Designing a minibinder against a head decoration protein

The target was a head decoration protein from Hyphomicrobiales, with this sequence: MTAADTPTAAIARLEGALARRGETVTIRRYTAATGTPRPKTDVAGIKAHVRAVRADELVGSITQNDSKVIMSPTGISALLPLRKGDKVLVADAEKNVEFASHIRVQDVLVRIELTVTG

The starting binder was a 74-residue minibinder: EYRFRDGSRLFLRRVDGVTFLVVRAPDGRTFFVPLLRAGRGARRLARRVARYVREHVREPLTPDRLPRIVRRLQ

In silico complex, binder last:
Amino acid sequence: MTAADTPTAAIARLEGALARRGETVTIRRYTAATGTPRPKTDVAGIKAHVRAVRADELVGSITQNDSKVIMSPTGISALLPLRKGDKVLVADAEKNVEFASHIRVQDVLVRIELTVTG
Amino acid sequence: EYRFRDGSRLFLRRVDGVTFLVVRAPDGRTFFVPLLRAGRGARRLARRVARYVREHVREPLTPDRLPRIVRRLQ
């Protein structure tokens, strides 16, 4: 096994790409249904790749107007695992997480892919 | 660790090997910002951020401002 095949290397490659091309997002989880302001936990300052959903990724009510958000697990451990009902703030717009895919290499979480609407 | 006039608290928390700067507001908002540093470096950064906030920030901290402050001082 070479260093290129390890979960650590996979995370490092992803984080390098996100540093170069990613945009800054905030991951948000509301912790109560009501309140003014509603209680919430944010993980801020996260680099993520945001792209349109592809035609072969259409499931349920997801359209090509919705987005995929790809990120490293490293900076978001405080809210892992992510789930439907979580939010992603992209360019100050709050998007709804509809699906969250947690991708593992050798049983280590290395990548998160979110499908977001809104 | 550090308290501010509005009742907010700033402290460090380690989760899965990552050190976070955490701000907890008295109204139930919590903000996490992951740090590139750990140990003594993270503690120094937290002190610098707390000092900066006390000296320059009159308004409550927000998820937009905290990462910017961290980046500025890091």
């Amino acid at each position: 096994m070479t260093a290129a095949d390890t979960p650590t290397a996979a995370i490092a490659r992803l984080e390098g790409a996100l540093a170069r091309r990613g945009e800054t997002v905030t991951i948000r989880r509301y912790t109560a249904a009501t309140g003014t302001p509603r209680p919430k936990t944010d993980v801020a300052g996260i680099k993520a790749h945001v792209r349109a959903v592809r035609a072969d990724e259409l499931v349920g009510s997801i359209t090509q107007n919705d987005s995929k958000v790809i990120m490293s697990p490293t900076g978001i451990s405080a809210l892992l695992p992510l789930r439907k009902g979580d939010k992603v703030l992209v360019a100050d717009a709050e998007k709804n997480v509809e699906f969250a895919s947690h991708i593992r290499v050798q049983d280590v979480l290395v990548r998160i892919e979110l499908t977001v609407t809104g | 660790e550090y308290r501010f006039r509005d009742g907010s608290r700033l402290f460090l928390r380690r989760v899965d090997g990552v050190t976070f700067l955490v701000v907890r507001a008295p109204d139930g908002r919590t903000f996490f910002v992951p740090l590139l540093r750990a140990g003594r470096g993270a503690r120094r950064l937290a002190r610098r951020v707390a000092r900066y906030v006390r000296e320059h920030v009159r308004e409550p901290l927000t998820p937009d401002r905290l990462p910017r402050i961290v980046r500025r001082l890091q």

All the structures and binding outcomes described here came from prediction, and none was measured.

The first design combined the binder mutations T30->Y and F32->N, in strand 4, with P67->L, in helix 2. The result was a large predicted loss. In the starting binder, T30 and F32 had made backbone hydrogen bonds with target K40, D42 and A44, pairing strand against strand. F32 had also covered target T41, V43 and A78, while P67 lay against target A44 and G45. The mutant could not be placed reliably. Putting polar asparagine on a largely nonpolar patch may have hurt, but the three mutations were not separated.

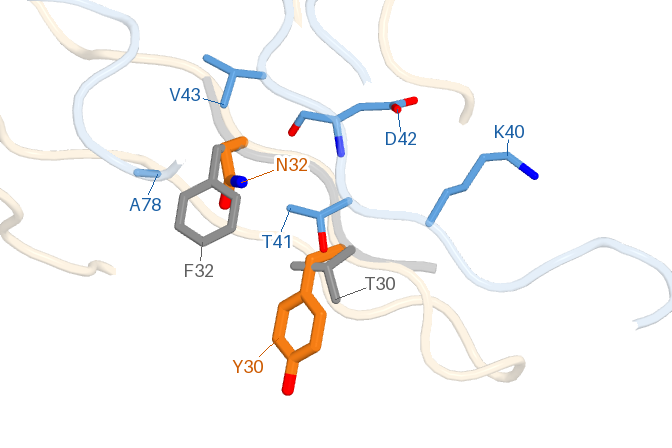
Binder F32->N and T30->Y overlaid on the earlier pose near target K40 to V43 and A78, with old side chains gray, new ones orange and target residues blue. Only one of the repeated predictions is pictured each time, with dashes for its possible hydrogen bonds; the text goes by what most predictions agree on, which may be fewer bonds.

Pairing V15->K in strand 2 with P34->S in strand 4 also brought a large predicted loss. Binder V15 had rested on target S77 and hydrogen-bonded to it through the backbone, and binder P34 had sat against target I46 and G75. Both mutations replaced a compact nonpolar contact with a polar side chain, and no trustworthy complex emerged.

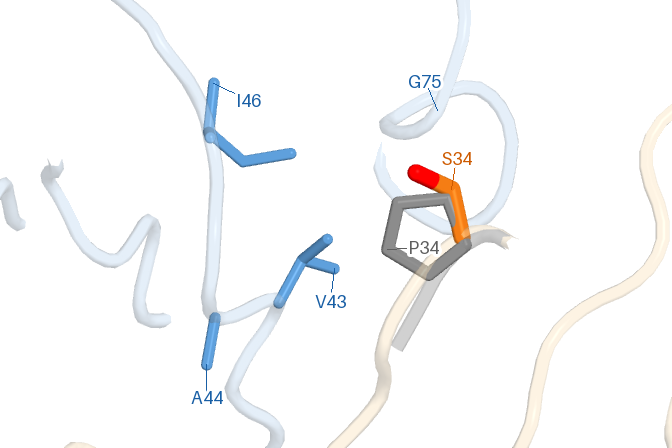
Binder P34->S beside target V43, A44, I46 and G75.

The single mutation G28->A, in strand 4, gave a predicted gain and became part of the running best. Glycine had only grazed target P39 and K40. Alanine settled against P39 and made a backbone hydrogen bond with K40, extending the strand pairing. Its methyl group and more restricted backbone may have steadied this end of the strand.

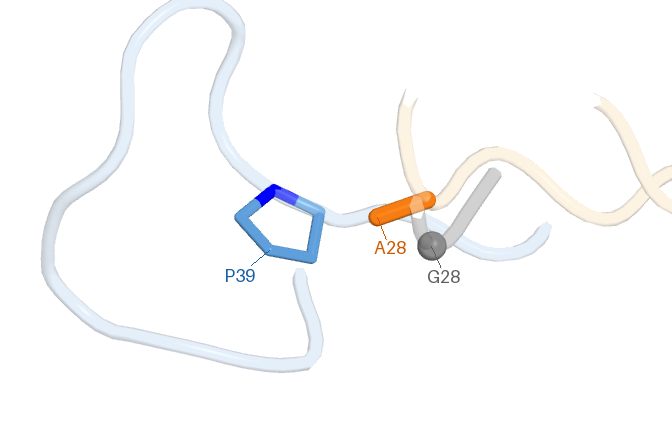
Binder G28->A beside target P39.

Next came P34->F with P67->M, and the predicted loss was large. The two binder prolines had contacted the target stretch from A44 to I46, with P34 also reaching target G75. The longer replacements may not have fitted so close to the target backbone, although the prediction gave no dependable arrangement in which to check.

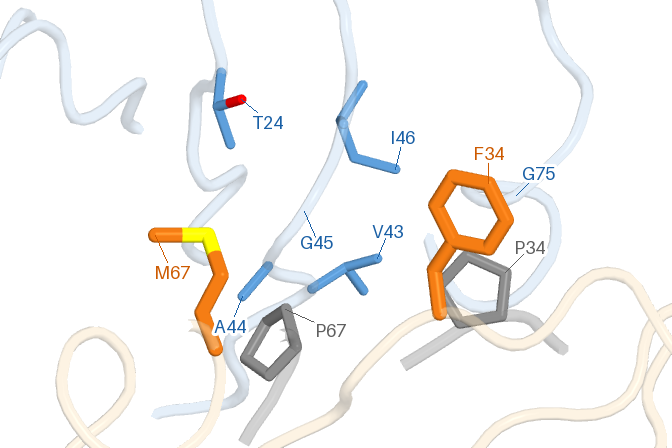
Binder P34->F and P67->M with target T24, V43 to I46 and G75.

F32->Y, tried alone, produced a predicted loss. Tyrosine kept phenylalanine's contacts with target T41, V43 and A78, along with the backbone bonds to target D42 and A44. Elsewhere, binder P63 reached target T26, while binder F20 came away from target A78. The only chemical addition was a hydroxyl, which suggests that a polar tip suited this patch poorly or disturbed the neighbouring packing.

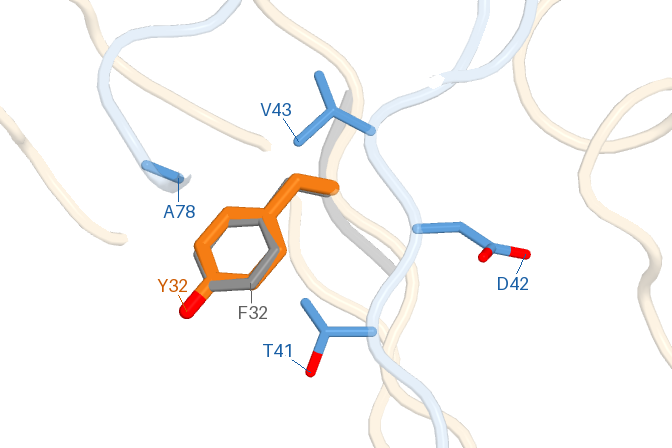
Binder F32->Y with target T41, D42, V43 and A78.

A design carrying F32->L and P67->V yielded a predicted gain, and both mutations were kept. Leucine preserved the backbone bonds, but its side-chain packing narrowed to target V43. Valine took over proline's place against target A44 and G45. Binder R71, also in helix 2, gained a hydrogen bond to target T24, and binder F31 drew back from target D42. An aromatic ring was evidently dispensable at position 32, though the gain could have come from either mutation.

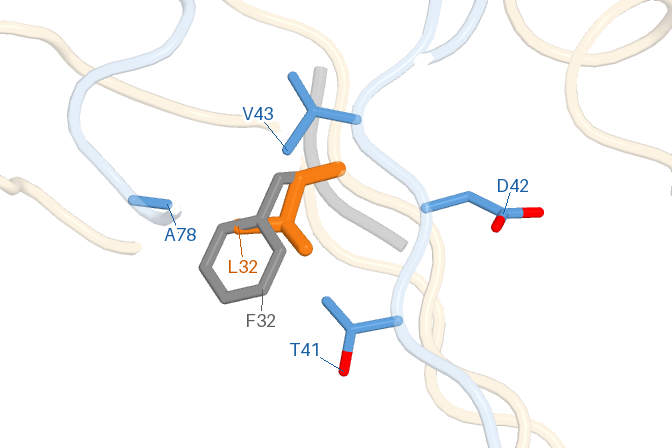
Binder F32->L with target T41, D42, V43 and A78.

Reversing a charge in strand 4 with R29->D left the prediction about the same, so the running best stood. Arginine had lain against target K40, one positive residue beside another. Aspartate kept that contact and added a salt bridge and a hydrogen bond to the lysine's backbone. However, binder A28 lost its packing on target P39 and its backbone bond with K40. One set of interactions appears to have been traded for another.

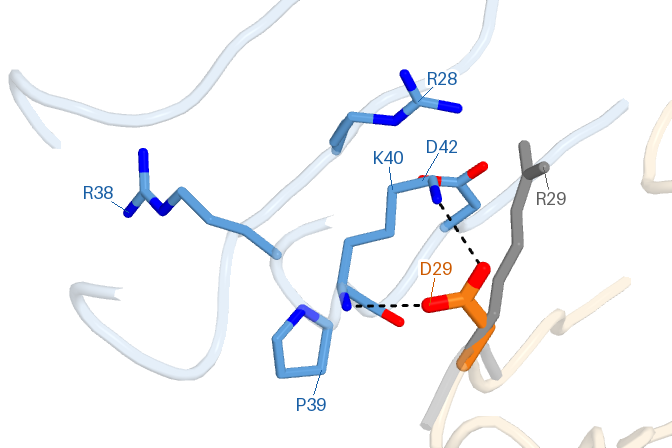
Binder R29->D with target R28, R38, P39, K40 and D42.

R29->K together with R71->G led to a predicted loss. Lysine touched target K40 much as arginine had. Glycine at binder position 71 gave up the hydrogen bond to target T24, while also removing a positive charge from beside target K47. Neither that relief nor a new contact between binder V15 and target A78 was enough. The missing bond and glycine's tendency to weaken helices are both plausible causes.

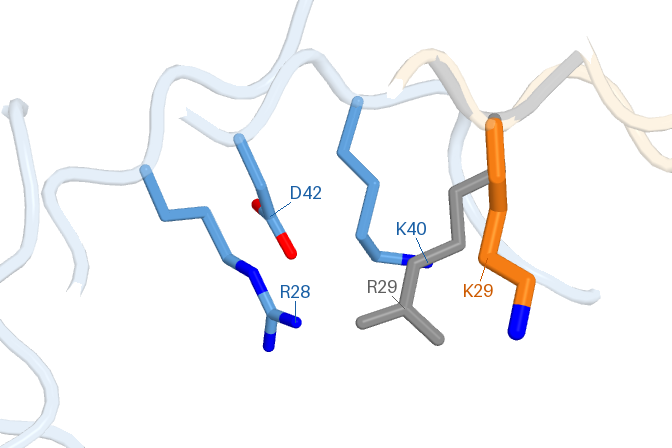
Binder R29->K with target R28, K40 and D42.

With L32->G alone, the predicted loss was large. Leucine had packed against target V43 while its backbone paired with target D42 and A44. Glycine can in principle make the same backbone bonds, yet the binder no longer had a reliable position on the target. The pairing probably needed a side chain here, both to bury nonpolar surface and to keep the strand in shape.

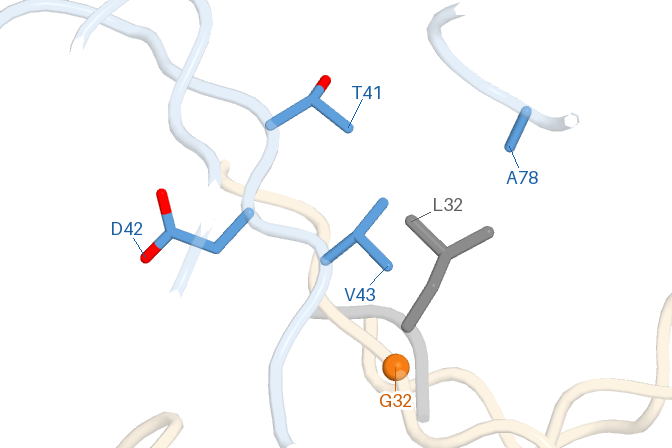
Binder L32->G overlaid on the earlier pose, with target T41, D42, V43 and A78.

Two loop mutations, D16->R and D27->A, gave a predicted gain and were carried forward. Binder position 16 still lay against target S77 and position 27 against target P37, while binder R29 loosened its contact with target K40. These contacts did not explain the gain. The pair also made the binder more positive, but the role of charge was not isolated.

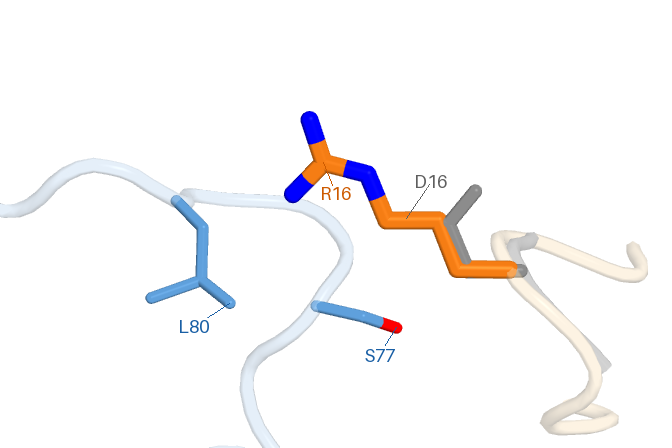
Binder D16->R with target S77 and L80.

R29->D was then tried on this new running best, again with no clear predicted change, and was not kept. Where arginine had only brushed target K40, aspartate packed against it, formed a salt bridge and bonded to its backbone. As before, binder A28 lost its hold on target P39 and K40, and this time binder A27 also left target P37. The repetition suggested that A28 and D29 favored different local arrangements.

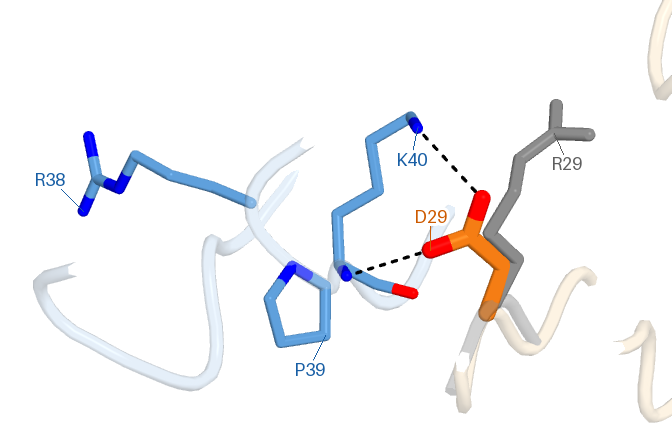
Binder R29->D with target R38, P39 and K40.

The combination of A27->M, F31->N and L32->V caused a large predicted loss. Binder A27 had touched target P37, F31 had scarcely reached target D42, and L32 had sat on target V43 within the paired strand. No convincing complex was predicted. Valine may have been too short to replace leucine, or asparagine may have destabilized the strand, but no one mutation could be blamed.

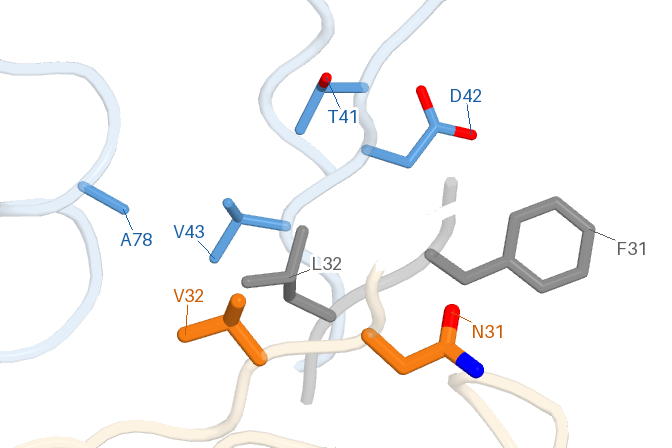
Binder L32->V and F31->N with target T41, D42, V43 and A78.

Another design joined T30->V to R71->Q, and a large predicted loss followed. Binder T30 had paired with target K40 and D42 and leaned on T41, while binder R71 had bonded to target T24. The binder shifted, and neither replacement kept a lasting contact. Packing of binder V15 on target S77 and of binder P63 on target D42 also disappeared. Valine resembles threonine in shape but lacks its hydroxyl, and glutamine is shorter than arginine and uncharged; either difference could have mattered.

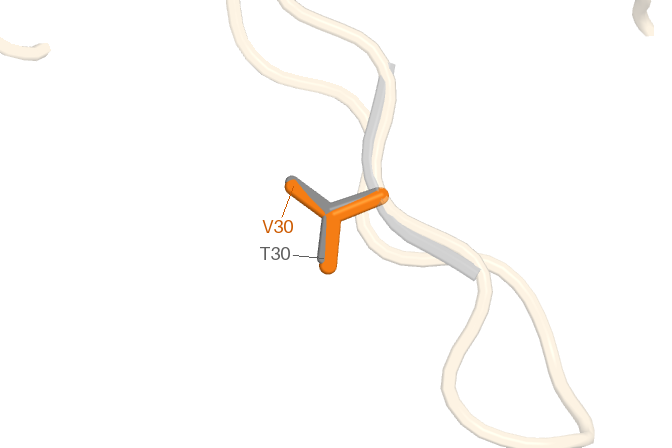
Binder T30->V, with the earlier binder overlaid on this design's pose.

V18->S, in strand 3, came with L32->Y and resulted in a predicted loss. Serine exchanged valine's packing on target T74 for a hydrogen bond to that residue's backbone. Tyrosine kept the strand pairing and spread across target T41, V43 and A78, while binder T30 lost its packing on T41. As with tyrosine alone earlier, broad coverage from position 32 did not ensure a better prediction, although serine may have shared the cost.

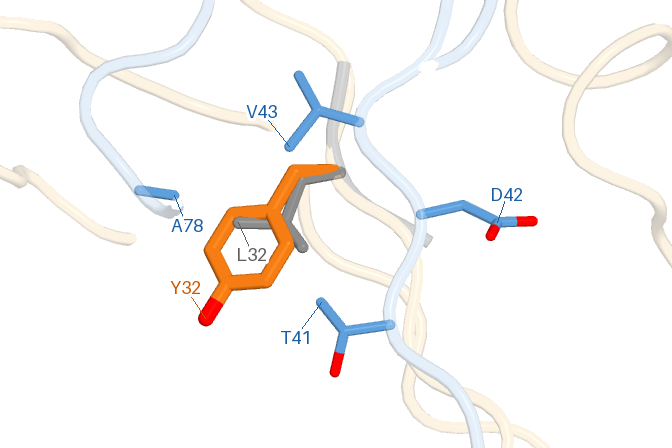
Binder L32->Y with target T41, D42, V43 and A78.

For F20->Y in strand 3 plus P34->F, the outcome was a large predicted loss. Binder F20 and P34 had both met target G75, with F20 also on target A78 and P34 on target I46. The mutant's placement was too uncertain to interpret. Adding a hydroxyl and a bulky ring around the same small patch may have crowded it.

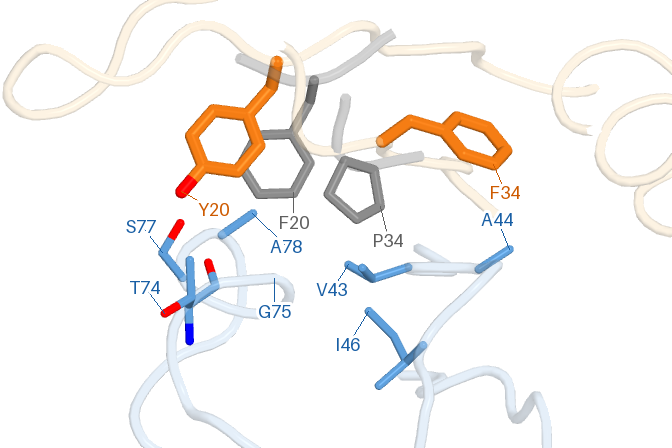
Binder P34->F and F20->Y overlaid on the earlier pose, near target I46, T74, G75 and A78.

Making F31->Y, P34->L and R71->F together likewise gave a large predicted loss. Tyrosine gained firmer contact with target D42, but leucine touched only target G75, without proline's contact to I46. Phenylalanine could not replace arginine's bond to target T24 and merely skimmed target G45. Binder R16 reached target L80, while binder V15 and V18 lost their packing on target S77 and T74. The new contacts apparently could not make up for losses spread across the interface.

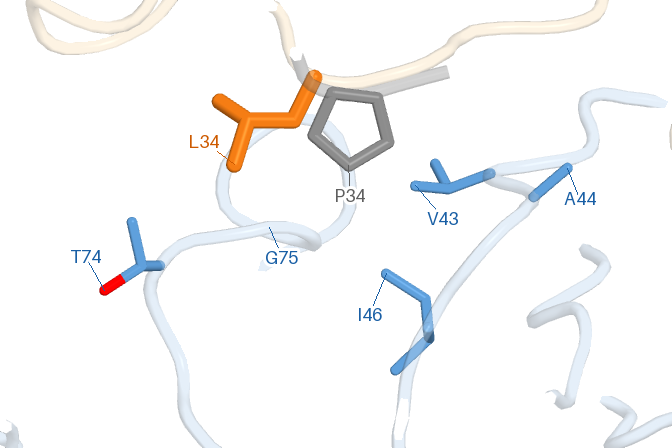
Binder P34->L with target V43, A44, I46, T74 and G75.

A design with A28->G, R29->D and F31->M delivered a predicted gain and became the running best. Glycine gave up alanine's packing on target P39 and its backbone bond with K40. Aspartate, replacing an arginine that hardly touched target K40, formed a salt bridge with it and bonded to its backbone. Methionine, like phenylalanine, stayed at the fringe of target D42. Binder P63 gained contact with target T26, and binder A27 left target P37. Since D29 had twice made no difference beside alanine, flexible glycine may have accommodated it better, but methionine's contribution could not be excluded.

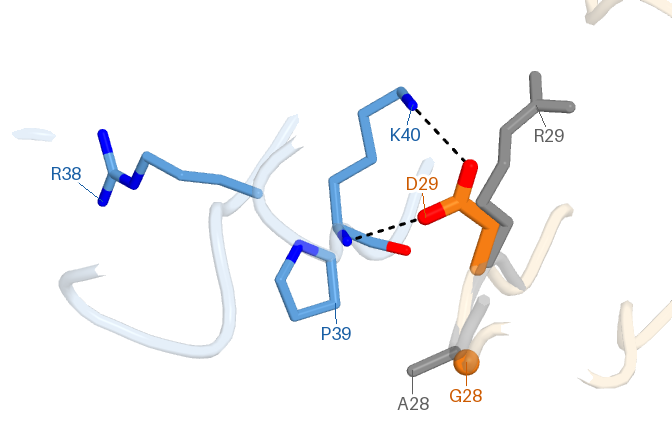
Binder R29->D and A28->G with target R38, P39 and K40.

That design was the best overall, with a confidently modelled interface and a large predicted gain over the start. It carried D16->R, D27->A, R29->D, F31->M, F32->L and P67->V, with position 28 back at glycine. Its sequence was: EYRFRDGSRLFLRRVRGVTFLVVRAPAGDTMLVPLLRAGRGARRLARRVARYVREHVREPLTPDRLVRIVRRLQ

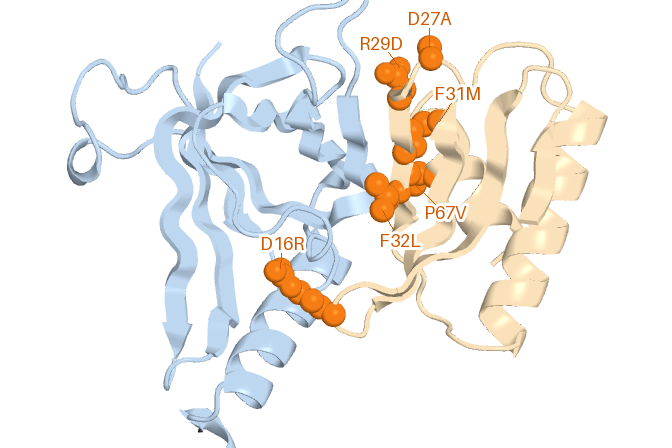
The whole final complex, with the target pale blue, the binder pale orange and side chains that differ from the start as orange spheres.

Against this target, the predictions favored a binder whose strand 4 paired with the backbone of target K40, D42 and A44 through positions 30 and 32. The best design kept threonine at 30 and had leucine at 32, a substantial nonpolar side chain lying on target V43. Aspartate at binder position 29 complemented target K40, but came with a gain only alongside G28 and M31. Around this strand, binder V15, V18, F20 and P34 supplied nonpolar contacts to target I46 and the loop from T74 to A78, where binder R16 also bonded to the backbone of target S77. From helix 2, compact P63 and V67 met target T26, D42, A44 and G45, and R71 bonded to target T24 despite the like charge of target K47.

The clearest substitutions to avoid were glycine and tyrosine at binder position 32, each a predicted loss on its own. Every design that replaced binder T30, P34 or R71 also lost ground, so the predictions favored keeping them, with the caution that each was only ever changed together with other residues.